Interviewer: Which surface of the target does this nanobody cover? The target is adenosylmethionine decarboxylase from Bacteroidota, possibly a single domain of it.

Target sequence: MSYQPGKHLIATLNTAHTANLQKYELCKELIDQLIQEHQLQKLGEVYHNFSPAGFTAVVCLSESHLSLHTWPEYGKVNLDIYLSNFQRSNDGAVQQIFDALQSFFVGDIVHSQTIIR

Starting nanobody: EVQLVESGGGVVQPGRSLRLSCAASGFKLYLLPNHWVRQAPGKGLEWIGNINSAGETKYNPSLKSLVTISRDDSTNTLYLQMNSLRAEDTAIYYCARVYGSSSSEYIGLRYFDSWGKGTLVTVSS

This is the structural model for those sequences.
């Protein structure tokens, strides 16, 4: 079986709605829902709330990873989503997870790049 | 399991008002945008509007003065208030969850994997 490249989406969002950038708890709720809905397996995670505001997260998946970092003082979110295509195609899931996070943050794309790796 | 169940339809006289409900289970409405769409007999889907995670609403311009969308986070229920109903408002009304912040014009055809069986509204004298 040959190596199958996967989709790695890197993006920065801008938002005027900073409430969801402050603490990770709601974002974690959404990410856990998305993991379940896309039948992904979570192997581990770190979520950290900064003082007074902002958070960072890394989620380790059996099919790669998801990470994000919020900057409430600038209205910015940095996102990183990589899913492998080993036993199934996950390119659609990468886009759907990104779309959900963009909607959660009420964000506009400042920069986005997709890498096949 | 994600489920959406519409209710509140029925037969109403022209000029009256009606409020539809959509009870959600298996996810929280406040995490993602949720939409109302309708389908009149023999017609395609028509987008009515949505409410996003921040509570902001957007509406189909042709319906904007006639409808209001709201959300009750404590009961995880989406509402559609319709006023000054007319015969052309006769339709099956659906609520739906759609991933993303996509354009209102294309909501029903993309990422539309969670919606209910609908509730029939008949506007008749």
């Amino acid at each position: 079986m040959s190596y199958q490249p996967g989709k790695h989406l890197i993006a920065t969002l801008n938002t005027a709605h900073t409430a969801n950038l402050q603490k990770y708890e709601l974002c974690k709720e959404l990410i856990d829902q998305l993991i379940q809905e896309h039948q992904l397996q979570k192997l581990g995670e770190v979520y950290h709330n900064f003082s007074p505001a902002g958070f960072t997260a890394v989620v380790c998946l059996s099919e790669s990873h998801l990470s994000l970092h919020t900057w409430p003082e600038y209205g910015k979110v940095n996102l990183d989503i990589y899913l492998s295509n080993f036993q199934r195609s996950n390119d659609g899931a990468v886009q759907q997870i990104f779309d959900a996070l963009q909607s959660f943050f009420v964000g506009d794309i400042v920069h986005s790049q997709t890498i096949i790796r | 399991e994600v489920q959406l169940v519409e209710s509140g339809g029925g037969v109403v006289q022209p000029g009256r008002s009606l409020r539809l409900s959509c009870a959600a289970s298996g996810f929280k409405l406040y995490l993602l945008p949720n939409h109302w769409v309708r389908q009149a007999p023999g017609k395609g889907l028509e987008w009515i509007g949505n409410i996003n995670s921040a509570g902001e609403t957007k509406y189909n311009p042709s319906l904007k003065s006639l409808v209001t969308i709201s959300r009750d986070d404590s009961t995880n229920t989406l509402y559609l208030q319709m006023n000054s109903l007319r015969a052309e408002d006769t339709a099956i009304y659906y609520c739906a969850r759609v991933y993303g912040s996509s354009s209102s014009e294309y909501i029903g055809l993309r990422y539309f994997d969670s919606w209910g069986k609908g509730t029939l509204v008949t506007v008749s004298s």

Designer: It covers a mostly helical patch, where the target's nonpolar L26, L30, L34, A100 and F104 lie among polar residues such as E29, Q33, E37 and S103. The structures and all changes in binding are predictions, not measurements. Numbering is sequential along each chain.

Interviewer: What does Y30→W/R97→W do to the nanobody?

Designer: It scores far below the start. In CDR3, R97 forms a salt bridge with target E37, whereas tryptophan only grazes target Q33. In CDR1, W30 loses tyrosine's hydrogen bond to target E29 and most of its contact with target L26. Either substitution could be responsible.

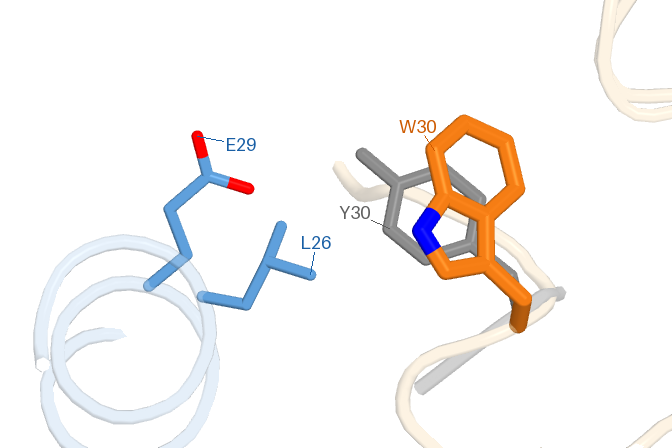
Y30→W is shown beside target L26 and E29, with the old side chain gray, the new one orange and target residues blue. The close-ups each come from a single predicted structure, whose polar contacts are dashed; only those that persist from model to model count as bonds in the text.

Interviewer: And E56→T/Y99→N/G100→K?

Designer: That variant is less likely to bind, by the model. T56 in CDR2 lets go of target H17. In CDR3, N99 lacks the ring that lies against target L34, Q96 and A100 and the hydroxyl that bonds to E37, while K100 loses glycine's backbone hydrogen bond to target S103. The start remains the working design.

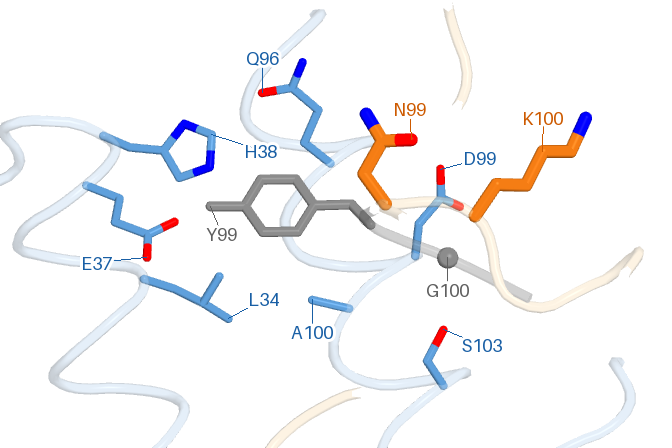
Y99→N/G100→K is shown with target L34, E37, H38, Q96, D99, A100 and S103.

Interviewer: What about S53→P/V98→S?

Designer: It scores above the start and becomes the working design. P53 in CDR2 gives up serine's hydrogen bonding to the backbone of target S103 and F104 and rests against both residues. S98 in CDR3 makes no lasting contact, but the neighbouring Y99 gains a backbone hydrogen bond to target S103. Either substitution may help by adjusting a loop's shape.

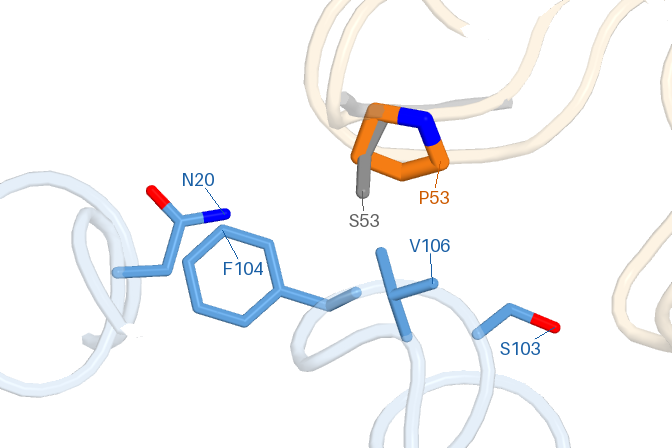
S53→P is shown with target N20, S103, F104 and V106.

Interviewer: How does G100→S/S101→L/R110→G fare?

Designer: By the model it is more likely to bind, so these CDR3 substitutions are carried forward. S100 hydrogen-bonds to target D99, which glycine only brushes, and binder Y99 also settles against that aspartate. L101 keeps serine's backbone bond to target S103, and position 110 stays off the target. The contacts with D99 may explain the gain, though no substitution is isolated.

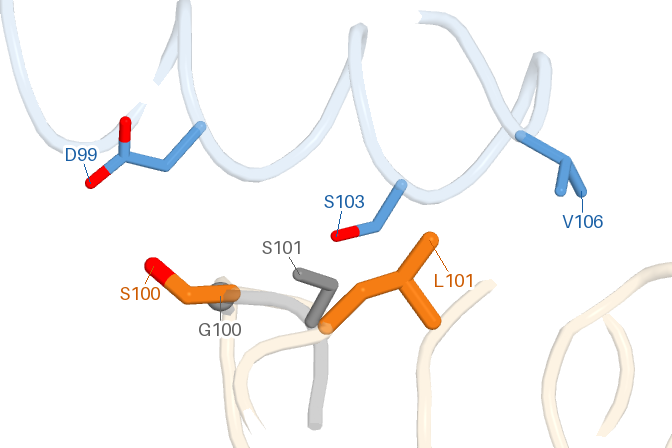
G100→S/S101→L is shown with target D99, S103 and V106.

Interviewer: What happens with L31→R/Y99→H?

Designer: It falls far below the working design. R31 in CDR1 gains a salt bridge to target E29 and a hydrogen bond to Q33, but leaves target F104. H99 keeps much of tyrosine's packing, yet loses target D99 and the hydrogen bond to E37. The new polar contacts apparently cannot repay those losses.

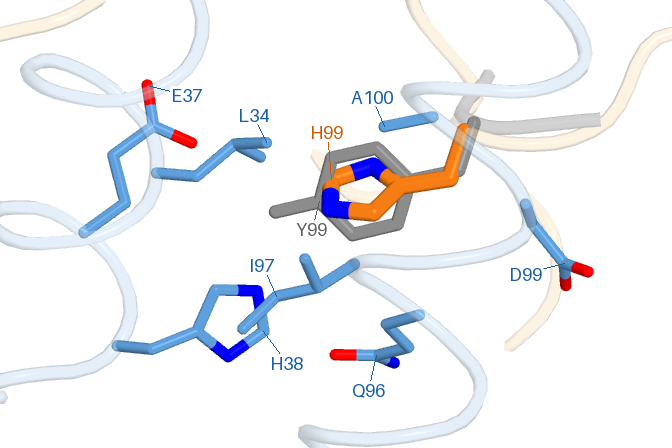
Y99→H is shown among target residues including L34, E37, H38 and D99.

Interviewer: And F27→A/Y99→N?

Designer: The model makes it far less likely to bind. A27 in CDR1 hardly reaches target Q33, where phenylalanine rests. N99 holds on to target A100 and S103 but loses packing with L34, Q96 and D99 and hydrogen bonds to E37 and H38. Every variant replacing Y99 scores lower, suggesting that its ring and hydroxyl both matter, although other substitutions always come along.

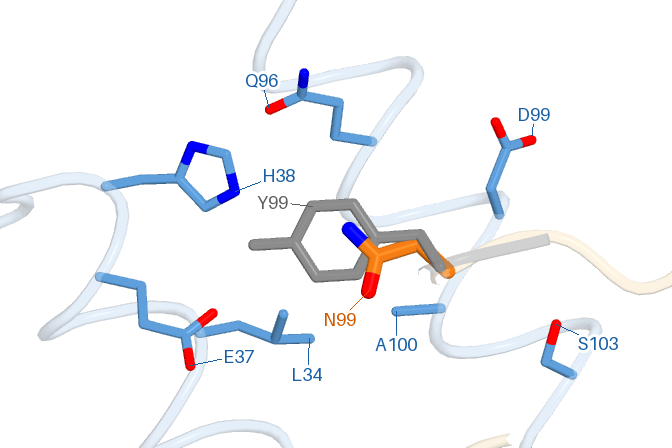
Y99→N is shown with target L34, E37, H38, Q96, D99, A100 and S103.

Interviewer: What comes of L32→F/D113→N?

Designer: This pair scores above the working design and is kept. In CDR1, leucine meets target L30 and A100, while the broader phenylalanine spans L30, Q33 and L34 along the helix. In CDR3, neutral N113 removes a negative charge close to target E37. Fuller packing and reduced repulsion could both contribute.

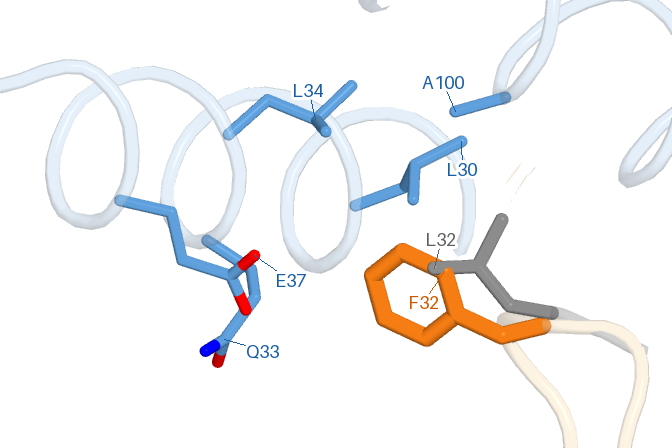
L32→F is shown with target L30, Q33, L34, E37 and A100.

Interviewer: How about F32→V/L101→Y?

Designer: It scores below the working design. V32 only skims target L30 and no longer reaches Q33 or L34, probably because it is too short. Y101 still leans on target S103, but the backbone hydrogen bond there is gone.

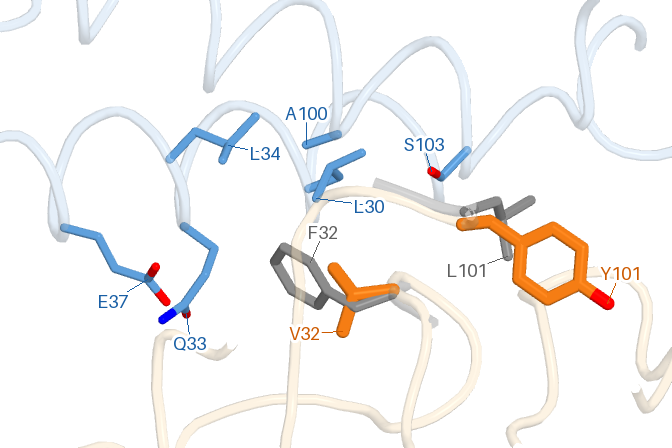
F32→V/L101→Y is shown with target L30, Q33, L34, E37, A100 and S103.

Interviewer: What does N34→T/S100→G/L101→M do?

Designer: It scores about level, so the working design stands. Binder position 34 in CDR1 engages the target in neither form. G100 loosens the contact with target D99, while M101 preserves both packing and the backbone bond with target S103. Serine at binder position 100 therefore looks dispensable.

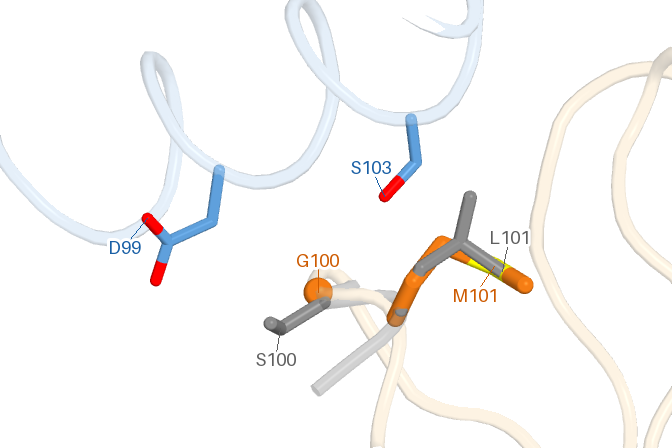
S100→G/L101→M is shown with target D99 and S103.

Interviewer: And P33→Y/N52→V?

Designer: Binding becomes far less likely, by the model. Y33 in CDR1 meets target S103 as proline does, and V52 in CDR2 loses only a glancing contact with target V106. The larger changes are nearby: binder L31 leaves target F104, and binder P53 leaves both S103 and F104. The substitutions may disturb how these loops sit together.

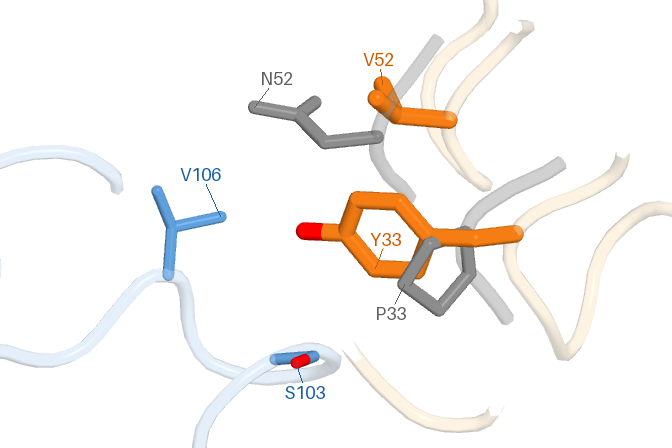
P33→Y/N52→V is shown with target S103 and V106.

Interviewer: Where does Y30→F/A54→M land?

Designer: Roughly even with the working design, and it is not adopted. F30 stays against target L26 but has no hydroxyl for E29, which now forms a salt bridge with binder K28. M54 in CDR2 keeps target H17 and extends to V106. These changes may offset one another, or each may matter little.

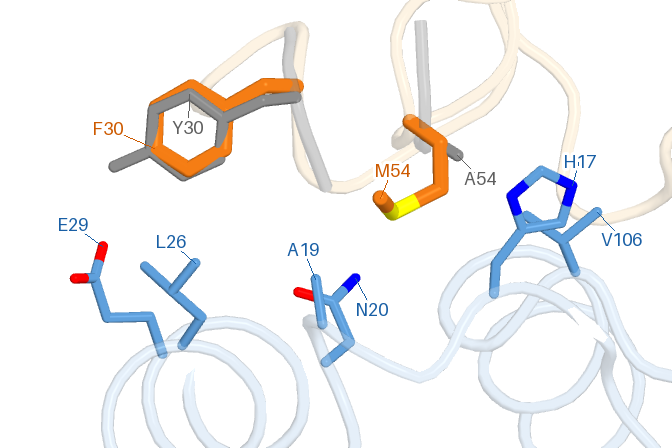
Y30→F/A54→M is shown with target residues including H17, L26, E29 and V106.

Interviewer: What about N52→F/R97→H?

Designer: That scores far below the working design. F52 merely grazes target S103 and V106, and the shorter, mostly neutral H97 loses the salt bridge to target E37. Binder L31 and A54 also part from target F104 and H17, respectively. Both variants replacing R97 drop steeply, which points to the salt bridge, but so do both replacing N52, so the cause is unresolved.

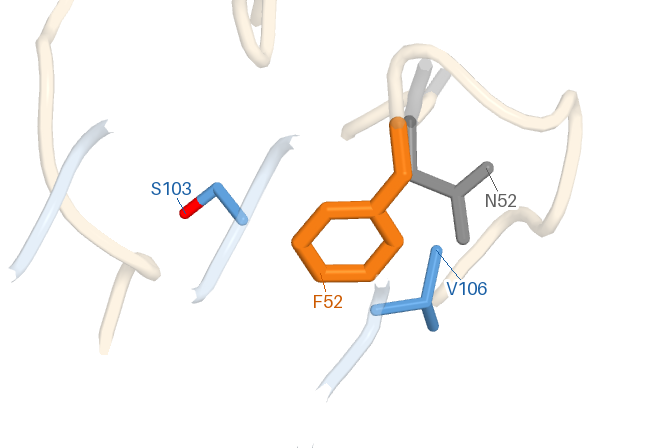
N52→F is shown with target S103 and V106.

Interviewer: How does K28→H/F32→S/E56→D compare?

Designer: The model rates it less likely to bind. H28 in CDR1 gains a hydrogen bond to target E29 as binder Y30 loses its own, and binder F27 slips off target Q33. D56 still bonds to target H17 but no longer lies against it. Small, polar S32 abandons target L30, Q33 and L34, which, as with valine, suggests this position needs bulk.

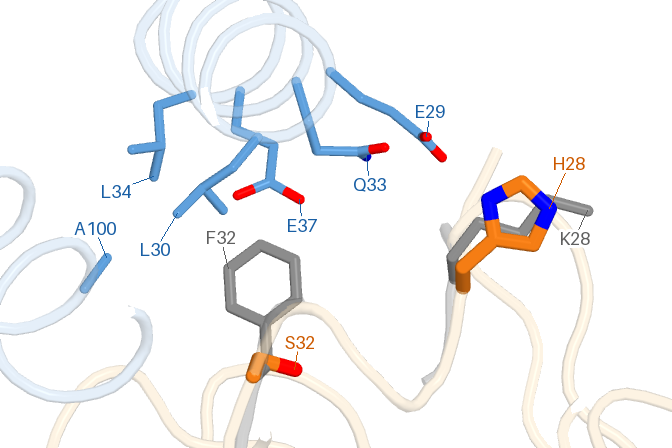
K28→H/F32→S is shown with target E29, L30, Q33, L34, E37 and A100.

Interviewer: And F27→Y/L101→T?

Designer: The score is essentially unchanged, and the working design stays. Y27 offers target Q33 an aromatic ring, as phenylalanine does. T101 retains the packing and hydrogen bond with target S103. That bond uses the binder's backbone, which may be why several side chains serve.

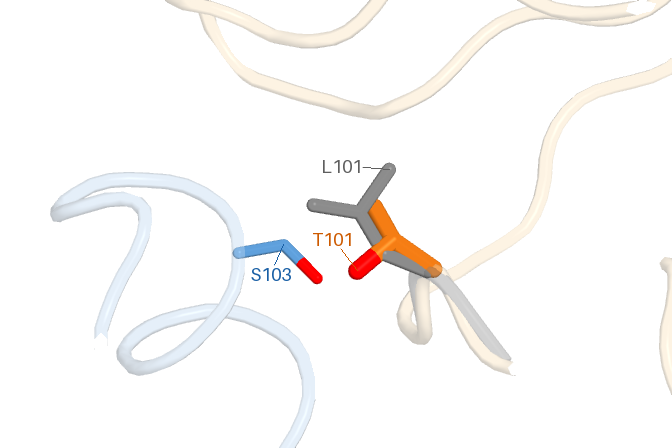
L101→T is shown with target S103.

Interviewer: What happens with S100→G/G108→N?

Designer: It is about as likely to bind, by the model, and is not carried forward. G100 again has only faint contact with target D99 and S103, and position 108 in CDR3 has no persistent target partner either way.

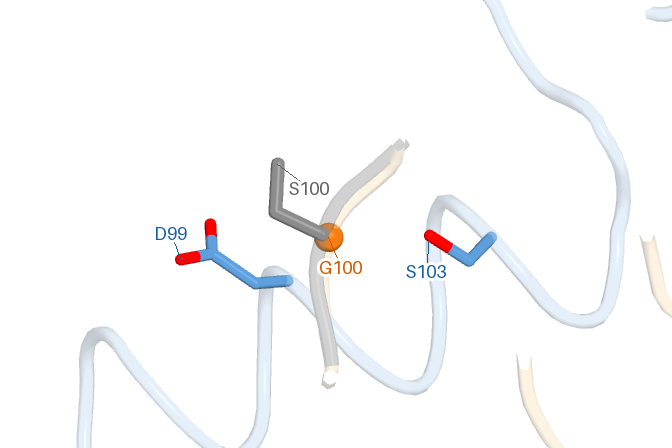
S100→G is shown with target D99 and S103.

Interviewer: Which design is best overall?

Designer: The one carrying L32→F/S53→P/V98→S/G100→S/S101→L/R110→G/D113→N. It scores far above the start, and its interface is predicted with confidence.

Final sequence: EVQLVESGGGVVQPGRSLRLSCAASGFKLYLFPNHWVRQAPGKGLEWIGNINPAGETKYNPSLKSLVTISRDDSTNTLYLQMNSLRAEDTAIYYCARSYSLSSSEYIGLGYFNSWGKGTLVTVSS

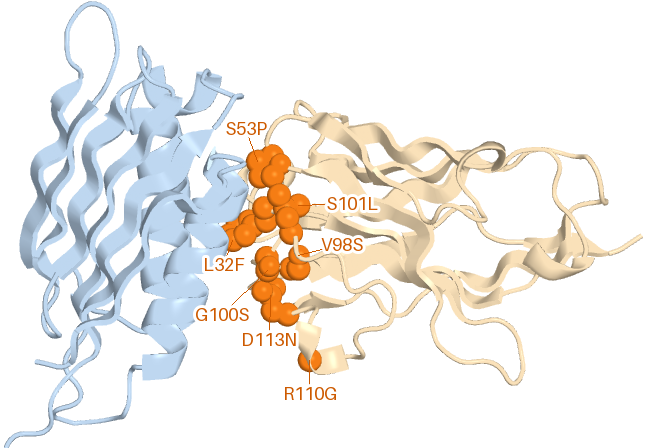
The whole final complex is shown with the target pale blue, the binder pale orange and side chains that differ from the start as orange spheres.

Interviewer: So what does this target want from a binder?

Designer: Since the substitutions come in groups, each position's role is an inference. The predictions favor nonpolar cover over target L30, L34 and F104, supplied by binder L31, a large F32 and P53, with P33 alongside. They favor arginine at binder position 97 to pair with target E37, and a neutral residue at 113 nearby. Tyrosine suits binder position 99, lying across the helices while hydrogen-bonding to target E37 and H38.

Other binder positions are more forgiving: phenylalanine or tyrosine at 27 and 30, serine or glycine at 100, and leucine, methionine or threonine at 101, where the backbone bonds to target S103. The predictions disfavor shrinking binder position 32, replacing R97 or Y99, putting a charge at 31, and changes around 33 and 52 that draw the loops away from target F104.